# Mutating a minibinder against an archaeal ArsR family regulator

The target was an ArsR family transcriptional regulator from unclassified Candidatus Bathyarchaeota.

Target sequence: MRTPLHTAIVELLAKNPSGLTDVEIYEKLKEQYEELSFNQLMKILLKLEINGIVRVTRYQKDTLKVELLTE

Starting minibinder: MSPVDRLLELAGGDERFRSAISALEEYFERNPHVAEQGERIAERYREMRGEDSDNVAIGIDVILEHLAKHDPEVEEIKREWERAMAQ

In silico complex, binder last:
Amino acid sequence: MRTPLHTAIVELLAKNPSGLTDVEIYEKLKEQYEELSFNQLMKILLKLEINGIVRVTRYQKDTLKVELLTE
Amino acid sequence: MSPVDRLLELAGGDERFRSAISALEEYFERNPHVAEQGERIAERYREMRGEDSDNVAIGIDVILEHLAKHDPEVEEIKREWERAMAQ
Repeated sequence: MRTPLHTAIVELLAKNPSGLTDVEIYEKLKEQYEELSFNQLMKILLKLEINGIVRVTRYQKDTLKVELLTE
Repeated sequence: MSPVDRLLELAGGDERFRSAISALEEYFERNPHVAEQGERIAERYREMRGEDSDNVAIGIDVILEHLAKHDPEVEEIKREWERAMAQ
């Protein structure tokens, strides 16, 4: 069985404490989760943000920065 | 116009969702405290990706999923939404 996608995202962000962009997260996860769509990623990131697990901020016009919440 | 109103307006251009949208609007009118939770989620969705029809459906789906955890009436609306998505 494969690690749940939301858990894989959290583990990836833990290894990158300064955060990653949505594009970087997508590209890293696509290697193991070939079926992953960008819309599916956005849905999961929104869920993580509303549950207080990550902080999502607009990095540039089309890019989001995602960080694990500390404290 | 509120972020939830805007999402519902954009999704309302798609006939598949008309019934579910009407039910959700009536629910929010009766439950303004819950509507505030929906507004928070819609605002975050808009800040993350902006608005288009595919992204709007995702935002409403997340709102329904979050709210359905604690309310069987929202769970019924969510099932109606899911049936529309399958069309």

All structures and outcomes described here were computed, and none was measured in an experiment.

1. The first variant, I41→V/M48→R, reduced predicted binding. Both positions lie on the binder's third helix. In the starting design, I41 rested against the target's I50, while M48 reached into a hydrophobic patch made of target residues L45, L46, V56 and L64. Valine shortened one side chain, and arginine brought a charge to that greasy patch. Either could have been costly, but the variant could not be placed reliably on the target, so its contacts were unknown.

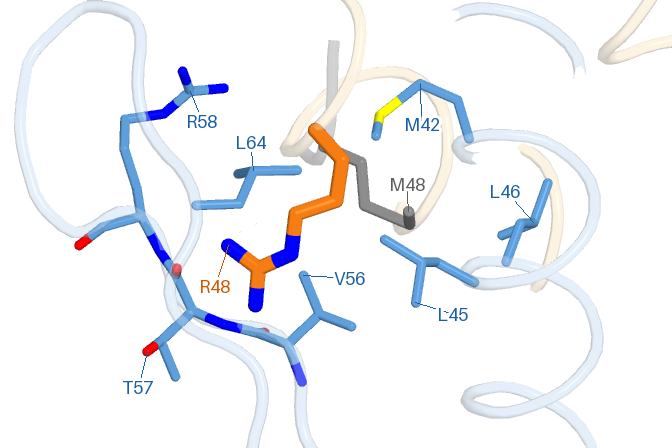
M48→R overlaid on the earlier design's pose near target L45, L46, V56 and L64, with the old side chain in gray, the new one in orange and target residues in blue. Only one of the repeated predictions is pictured each time, with dashes for its possible hydrogen bonds; the text follows the consensus of the predictions, so the two can differ.

2. With M48→F/V62→M, the modelled interaction was also weaker than in the starting design. V62, on the binder's fourth helix, had sat against target L46 and K47. Both replacements were hydrophobic but bulkier, and no dependable binding arrangement emerged. Shape may therefore have mattered as well as greasiness around target L46, which both original residues touched.

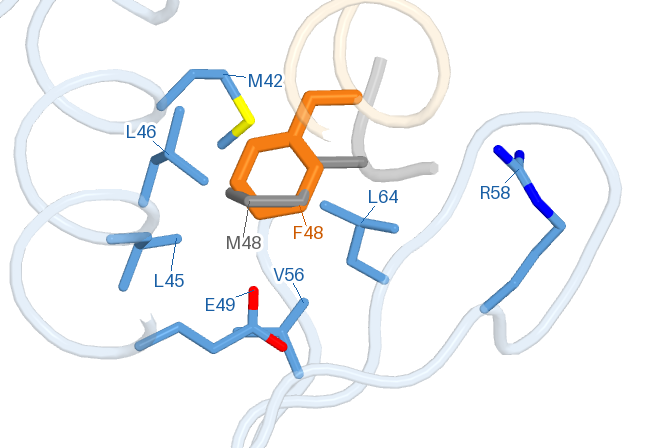
M48→F among target residues including L45, L46, V56 and L64.

3. I41→V/M48→L/R49→Q was expected to hurt binding. R49, in the loop after the binder's third helix, had leaned on target M42, and glutamine offered less reach and no charge. Leucine kept position 48 nonpolar but replaced a flexible chain with a branched one. With I41 shortened too and the binder's placement uncertain, the loss could not be traced to one mutation.

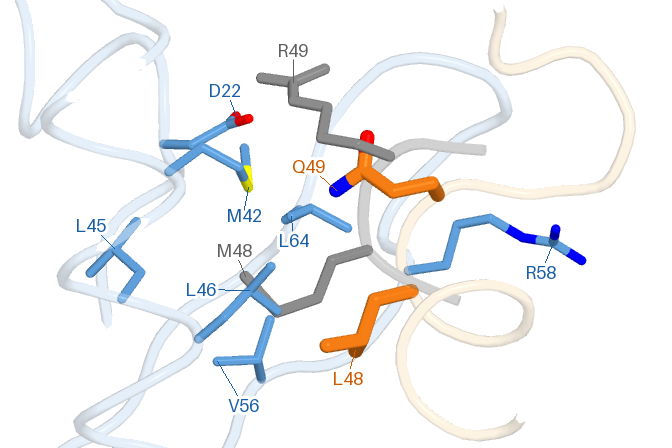
M48→L and R49→Q, with target residues including M42, L45, L46 and V56.

4. Predicted binding fell with D54→R/V62→Y/H66→W, all on the fourth helix. Originally, binder D54 had only grazed target N39, V62 had met target L46 and K47, and H66 had lain against target I50. The larger aromatic side chains may have crowded this face of the helix, although the complex was too uncertain to show that or to reveal what the charge reversal did.

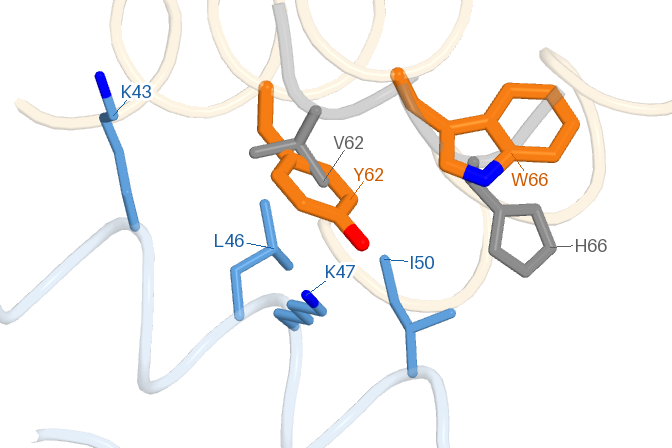
V62→Y and H66→W beside target K43, L46, K47 and I50.

5. The single mutation E39→L weakened the modelled interaction. This glutamate on the binder's third helix had made no lasting contact with the target, yet the leucine variant had no well-defined way of binding. The contacts did not explain the result, and the starting design remained the best design so far.

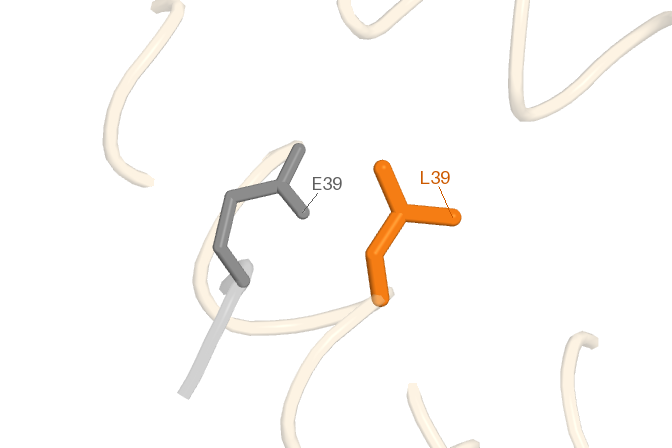
E39→L overlaid on the earlier design's pose, with no target residue near enough to draw.

6. E47→F greatly improved predicted binding. At this third-helix position, glutamate had engaged the target only through a backbone hydrogen bond to R58. Phenylalanine kept that bond and added packing against V56, T57 and R58 on a target strand, while binder M48 gained contact with target E49. An aromatic ring can cover both small nonpolar groups and the hydrocarbon stem of an arginine, which probably explained the gain. This variant became the best design so far.

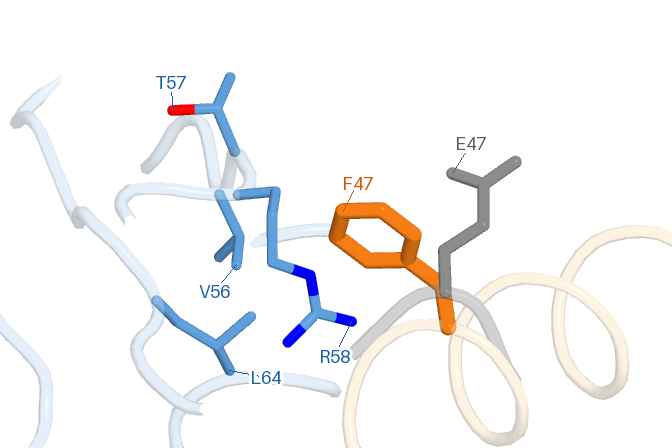
E47→F next to target V56, T57, R58 and L64.

7. Next came F47→D/N55→D/E65→Q, and the modelled interaction got much weaker. Aspartate removed the ring that had just settled onto the target strand. On the binder's fourth helix, E65→Q took away the charge behind a salt bridge to target K47, and N55→D added a charge where the binder had brushed target N39. Losing the ring was a likely contributor, but there was no trustworthy structure in which to check.

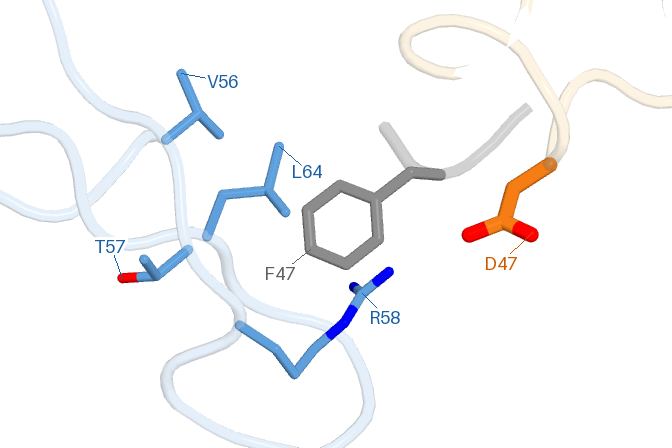
F47→D overlaid on the earlier design's pose, beside target V56, T57, R58 and L64.

8. Y45→F/D61→E/M85→A was expected to help binding. On the binder's third helix, F45 lay against target L46 as tyrosine had. On the fourth, E61 preserved the salt bridge to target K43 with a longer side chain, and binder E65 now paired with that lysine too, although M48 lost its contact with target E49. Binder position 85 had no stable contact before or after. Better charge pairing around K43 was one plausible reason, but no mutation was tested alone. All three were carried forward.

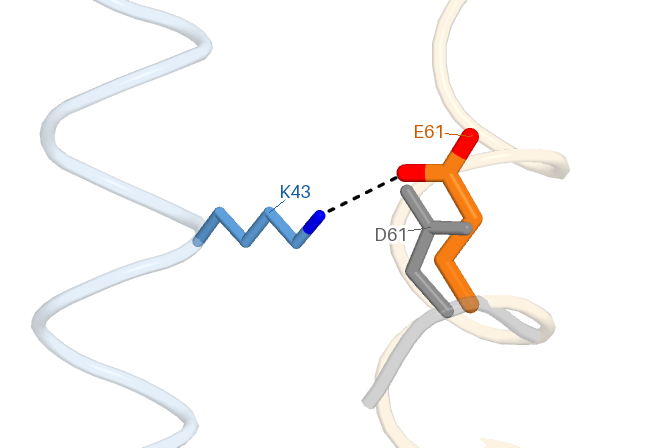
D61→E and target K43.

9. Predicted binding dropped sharply with I41→M/F45→Y. The binder's I41 had been touching target I50, and F45 had been touching target L46, but the new side chains could not be located with confidence. Tyrosine had been compatible with a defined interface in earlier designs, which cast some suspicion on swapping branched isoleucine for the longer, floppier methionine. The two effects were not separated.

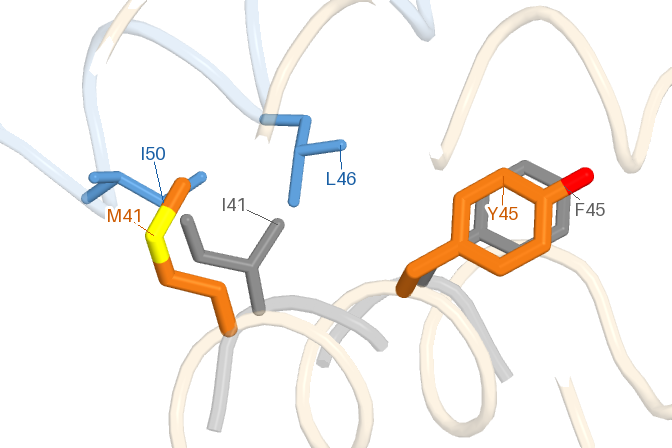
I41→M and F45→Y with target L46 and I50.

10. I41→L/R44→M made the modelled interaction far weaker. R44, on the binder's third helix, had formed a salt bridge with target E49 and a hydrogen bond to the backbone of target V56. A methionine side chain could supply neither, and leucine changed the shape presented to target I50. The variant found no convincing position on the target, so blaming the loss of arginine's polar interactions was only an inference.

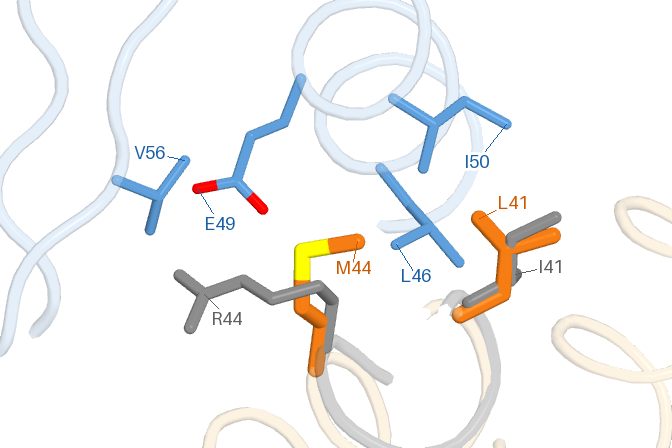
R44→M and I41→L overlaid on the earlier design's pose, near target L46, E49, I50 and V56.

11. F28→L/K69→P/E76→R lowered predicted binding. Binder positions 28 and 76, on the second and fifth helices, had no persistent target contact in either form. K69, on the fourth, had just skimmed target N51, and proline made no regular contact. Proline tends to disrupt helices, so an effect on the binder's own fold was possible, but the interface offered little explanation.

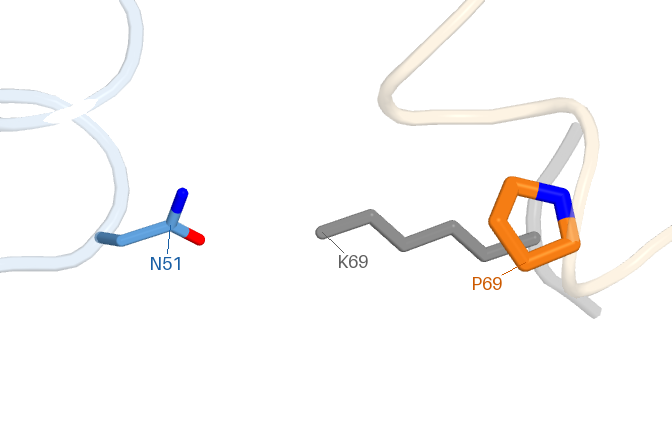
K69→P near target N51.

12. F45→A/F47→Q/E61→M was expected to hurt binding badly. Alanine hardly reached target L46. Glutamine retained the backbone hydrogen bond to target R58 but gave up the ring's packing along the strand, and methionine lost the salt bridge to target K43. Binder V62 also came away from K43, while M48 picked up a backbone hydrogen bond to R58. Backbone bonding apparently could not make up for so much lost side-chain contact.

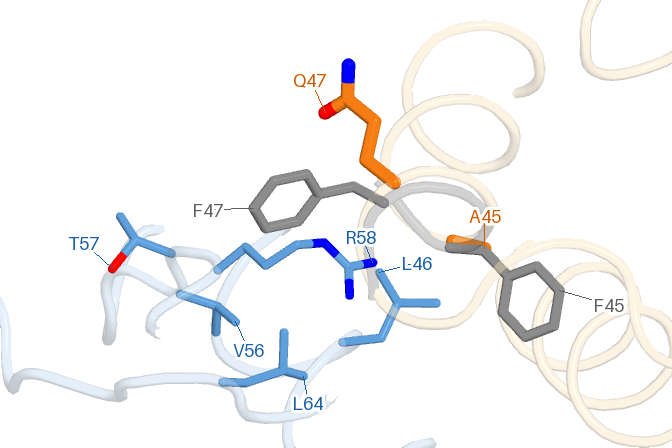
F47→Q and F45→A with target L46, V56, T57, R58 and L64.

13. With M48→I/H66→Y, predicted binding was greatly reduced. The binder's M48 had occupied the patch of target L45, L46, V56 and L64, and H66 had rested on target I50. Isoleucine branches close to the backbone and may have fitted the patch less well than slender methionine, while tyrosine needed more room than histidine. Neither idea could be confirmed, because the bound arrangement was unresolved.

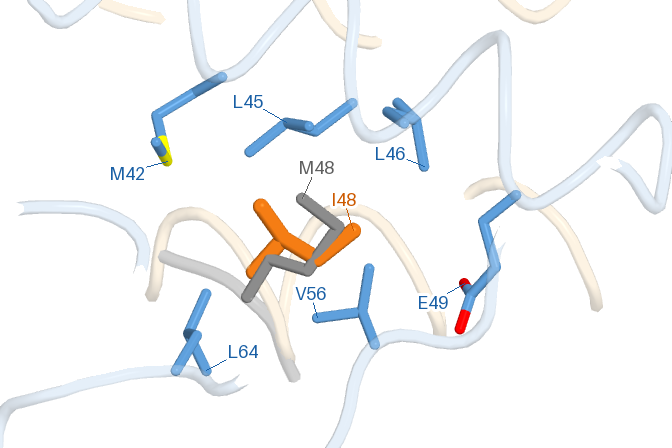
M48→I among target residues including L45, L46, V56 and L64.

14. The modelled interaction got stronger with E29→R/V34→A/E51→D. These binder residues, on the second helix, the third helix and the following loop respectively, made no sustained target contact before or after mutation. A hydrogen bond did appear between binder N55 and target N39. That hinted at an indirect adjustment, though the contacts did not show how it arose. The three mutations joined the best design so far.

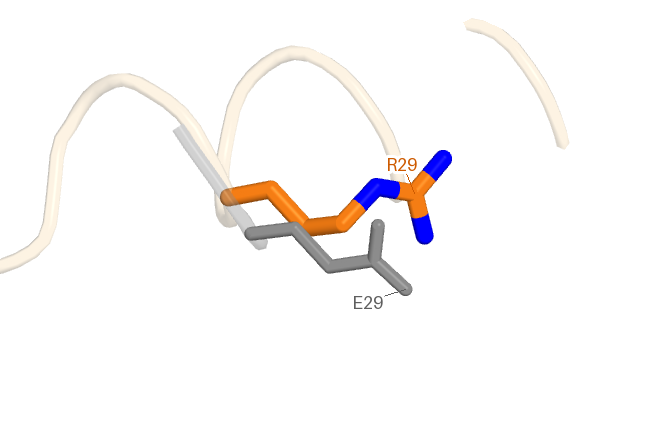
E29→R, with no target residue close enough to be shown.

15. F45→Y/F47→E/A57→L caused a large fall in predicted binding. Tyrosine still met target L46, and binder position 57, on the fourth helix, remained without a stable target contact. The clearest change was at binder position 47, where glutamate kept the backbone hydrogen bond to target R58 but lost the packing on V56, T57 and R58. Binder M48 again gained a backbone bond to R58. Since F47→E reversed the sixth variant, the missing ring was probably the main cause.

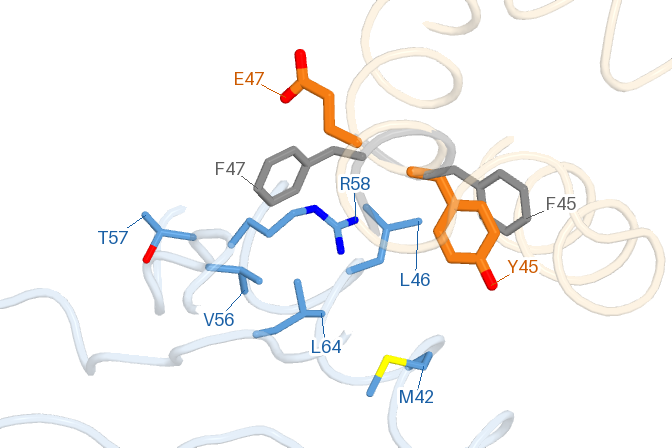
F47→E and F45→Y, with target residues including L46, V56, T57 and R58.

16. F45→N/I58→N improved predicted binding. On the binder's fourth helix, I58 had simply pressed against target N39 and K43. Asparagine stayed against K43 and hydrogen-bonded to both the side chain and the backbone of N39, suggesting that an amide suited this polar spot better. N45 still touched target L46, so that contact did not require a ring. Elsewhere, binder F47 gained contact with target L64, M48 with target M42, and D54 formed a backbone hydrogen bond to target N39. The bond from binder N55 to N39 and the salt bridge from binder E65 to K43 were lost. Both mutations were kept, with their separate contributions unknown.

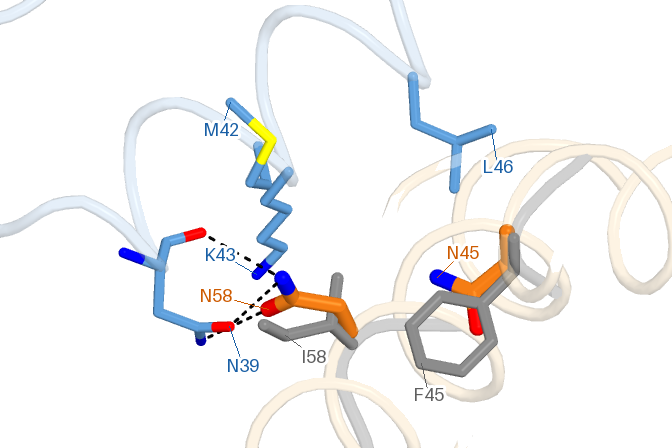
I58→N and F45→N beside target N39, M42, K43 and L46.

17. F47→I/M48→F/E65→Q left the modelled interaction much weaker. The binder's F47 had covered target V56, T57, R58 and L64, M48 had nestled among target M42, L45, L46 and L64, and E65 had paired with target K47. The mutations reshaped both hydrophobic side chains and neutralized the acid, and no credible complex resulted. M48→F and E65→Q had each appeared in earlier losing variants, though never alone.

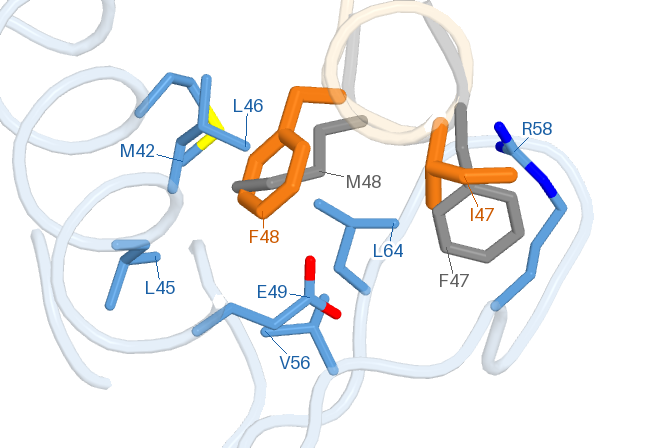
M48→F and F47→I, with target residues including M42, L46, V56, R58 and L64.

The best design overall was the sixteenth variant, which differed from the start by E29→R/V34→A/Y45→N/E47→F/E51→D/I58→N/D61→E/M85→A. Its predicted binding was far better than that of the starting design, and its interface was modelled with confidence.

Final sequence: MSPVDRLLELAGGDERFRSAISALEEYFRRNPHAAEQGERIAERNRFMRGDDSDNVANGIEVILEHLAKHDPEVEEIKREWERAAAQ

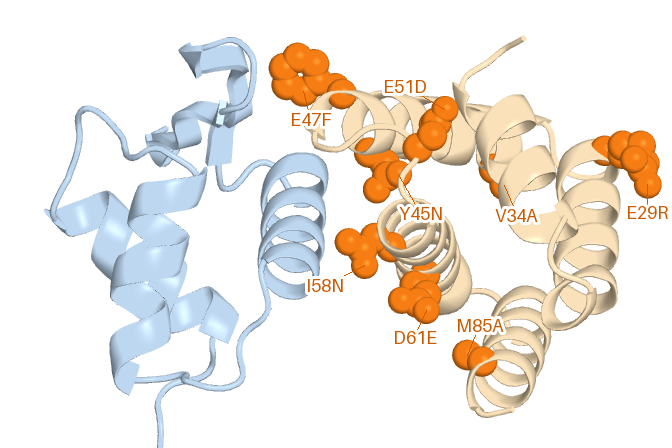
The whole final complex, with the target in pale blue, the binder in pale orange and the side chains that differ from the start as orange spheres.

For this target, the predictions favored a hydrophobic center supplied by the binder's third helix. The firmest evidence was for phenylalanine at binder position 47, lying across target V56, T57, R58 and L64, since E47→F was the only improvement made by a single mutation. Beside it, the best design kept flexible M48 against target M42, L45, L46 and L64. Binder I41 and H66 covered target I50, and compact V62 fitted against target K43, L46 and K47. Binder position 45 was more adaptable, reaching L46 as tyrosine, phenylalanine or asparagine.

Around that center, the predictions favored matched polar partners: binder R44 for target E49 and the V56 backbone, acidic residues at binder positions 61 and 65 for target K43 and K47, and hydrogen bonds to target N39 from binder N58, R49 and the backbone of D54. They argued against removing the ring at binder position 47, replacing M48 or I41, enlarging V62 or H66, and neutralizing the salt bridges, although most of these warnings came from combined mutations. Changes away from the interface moved predicted binding in both directions, so those positions could not be assumed to be neutral.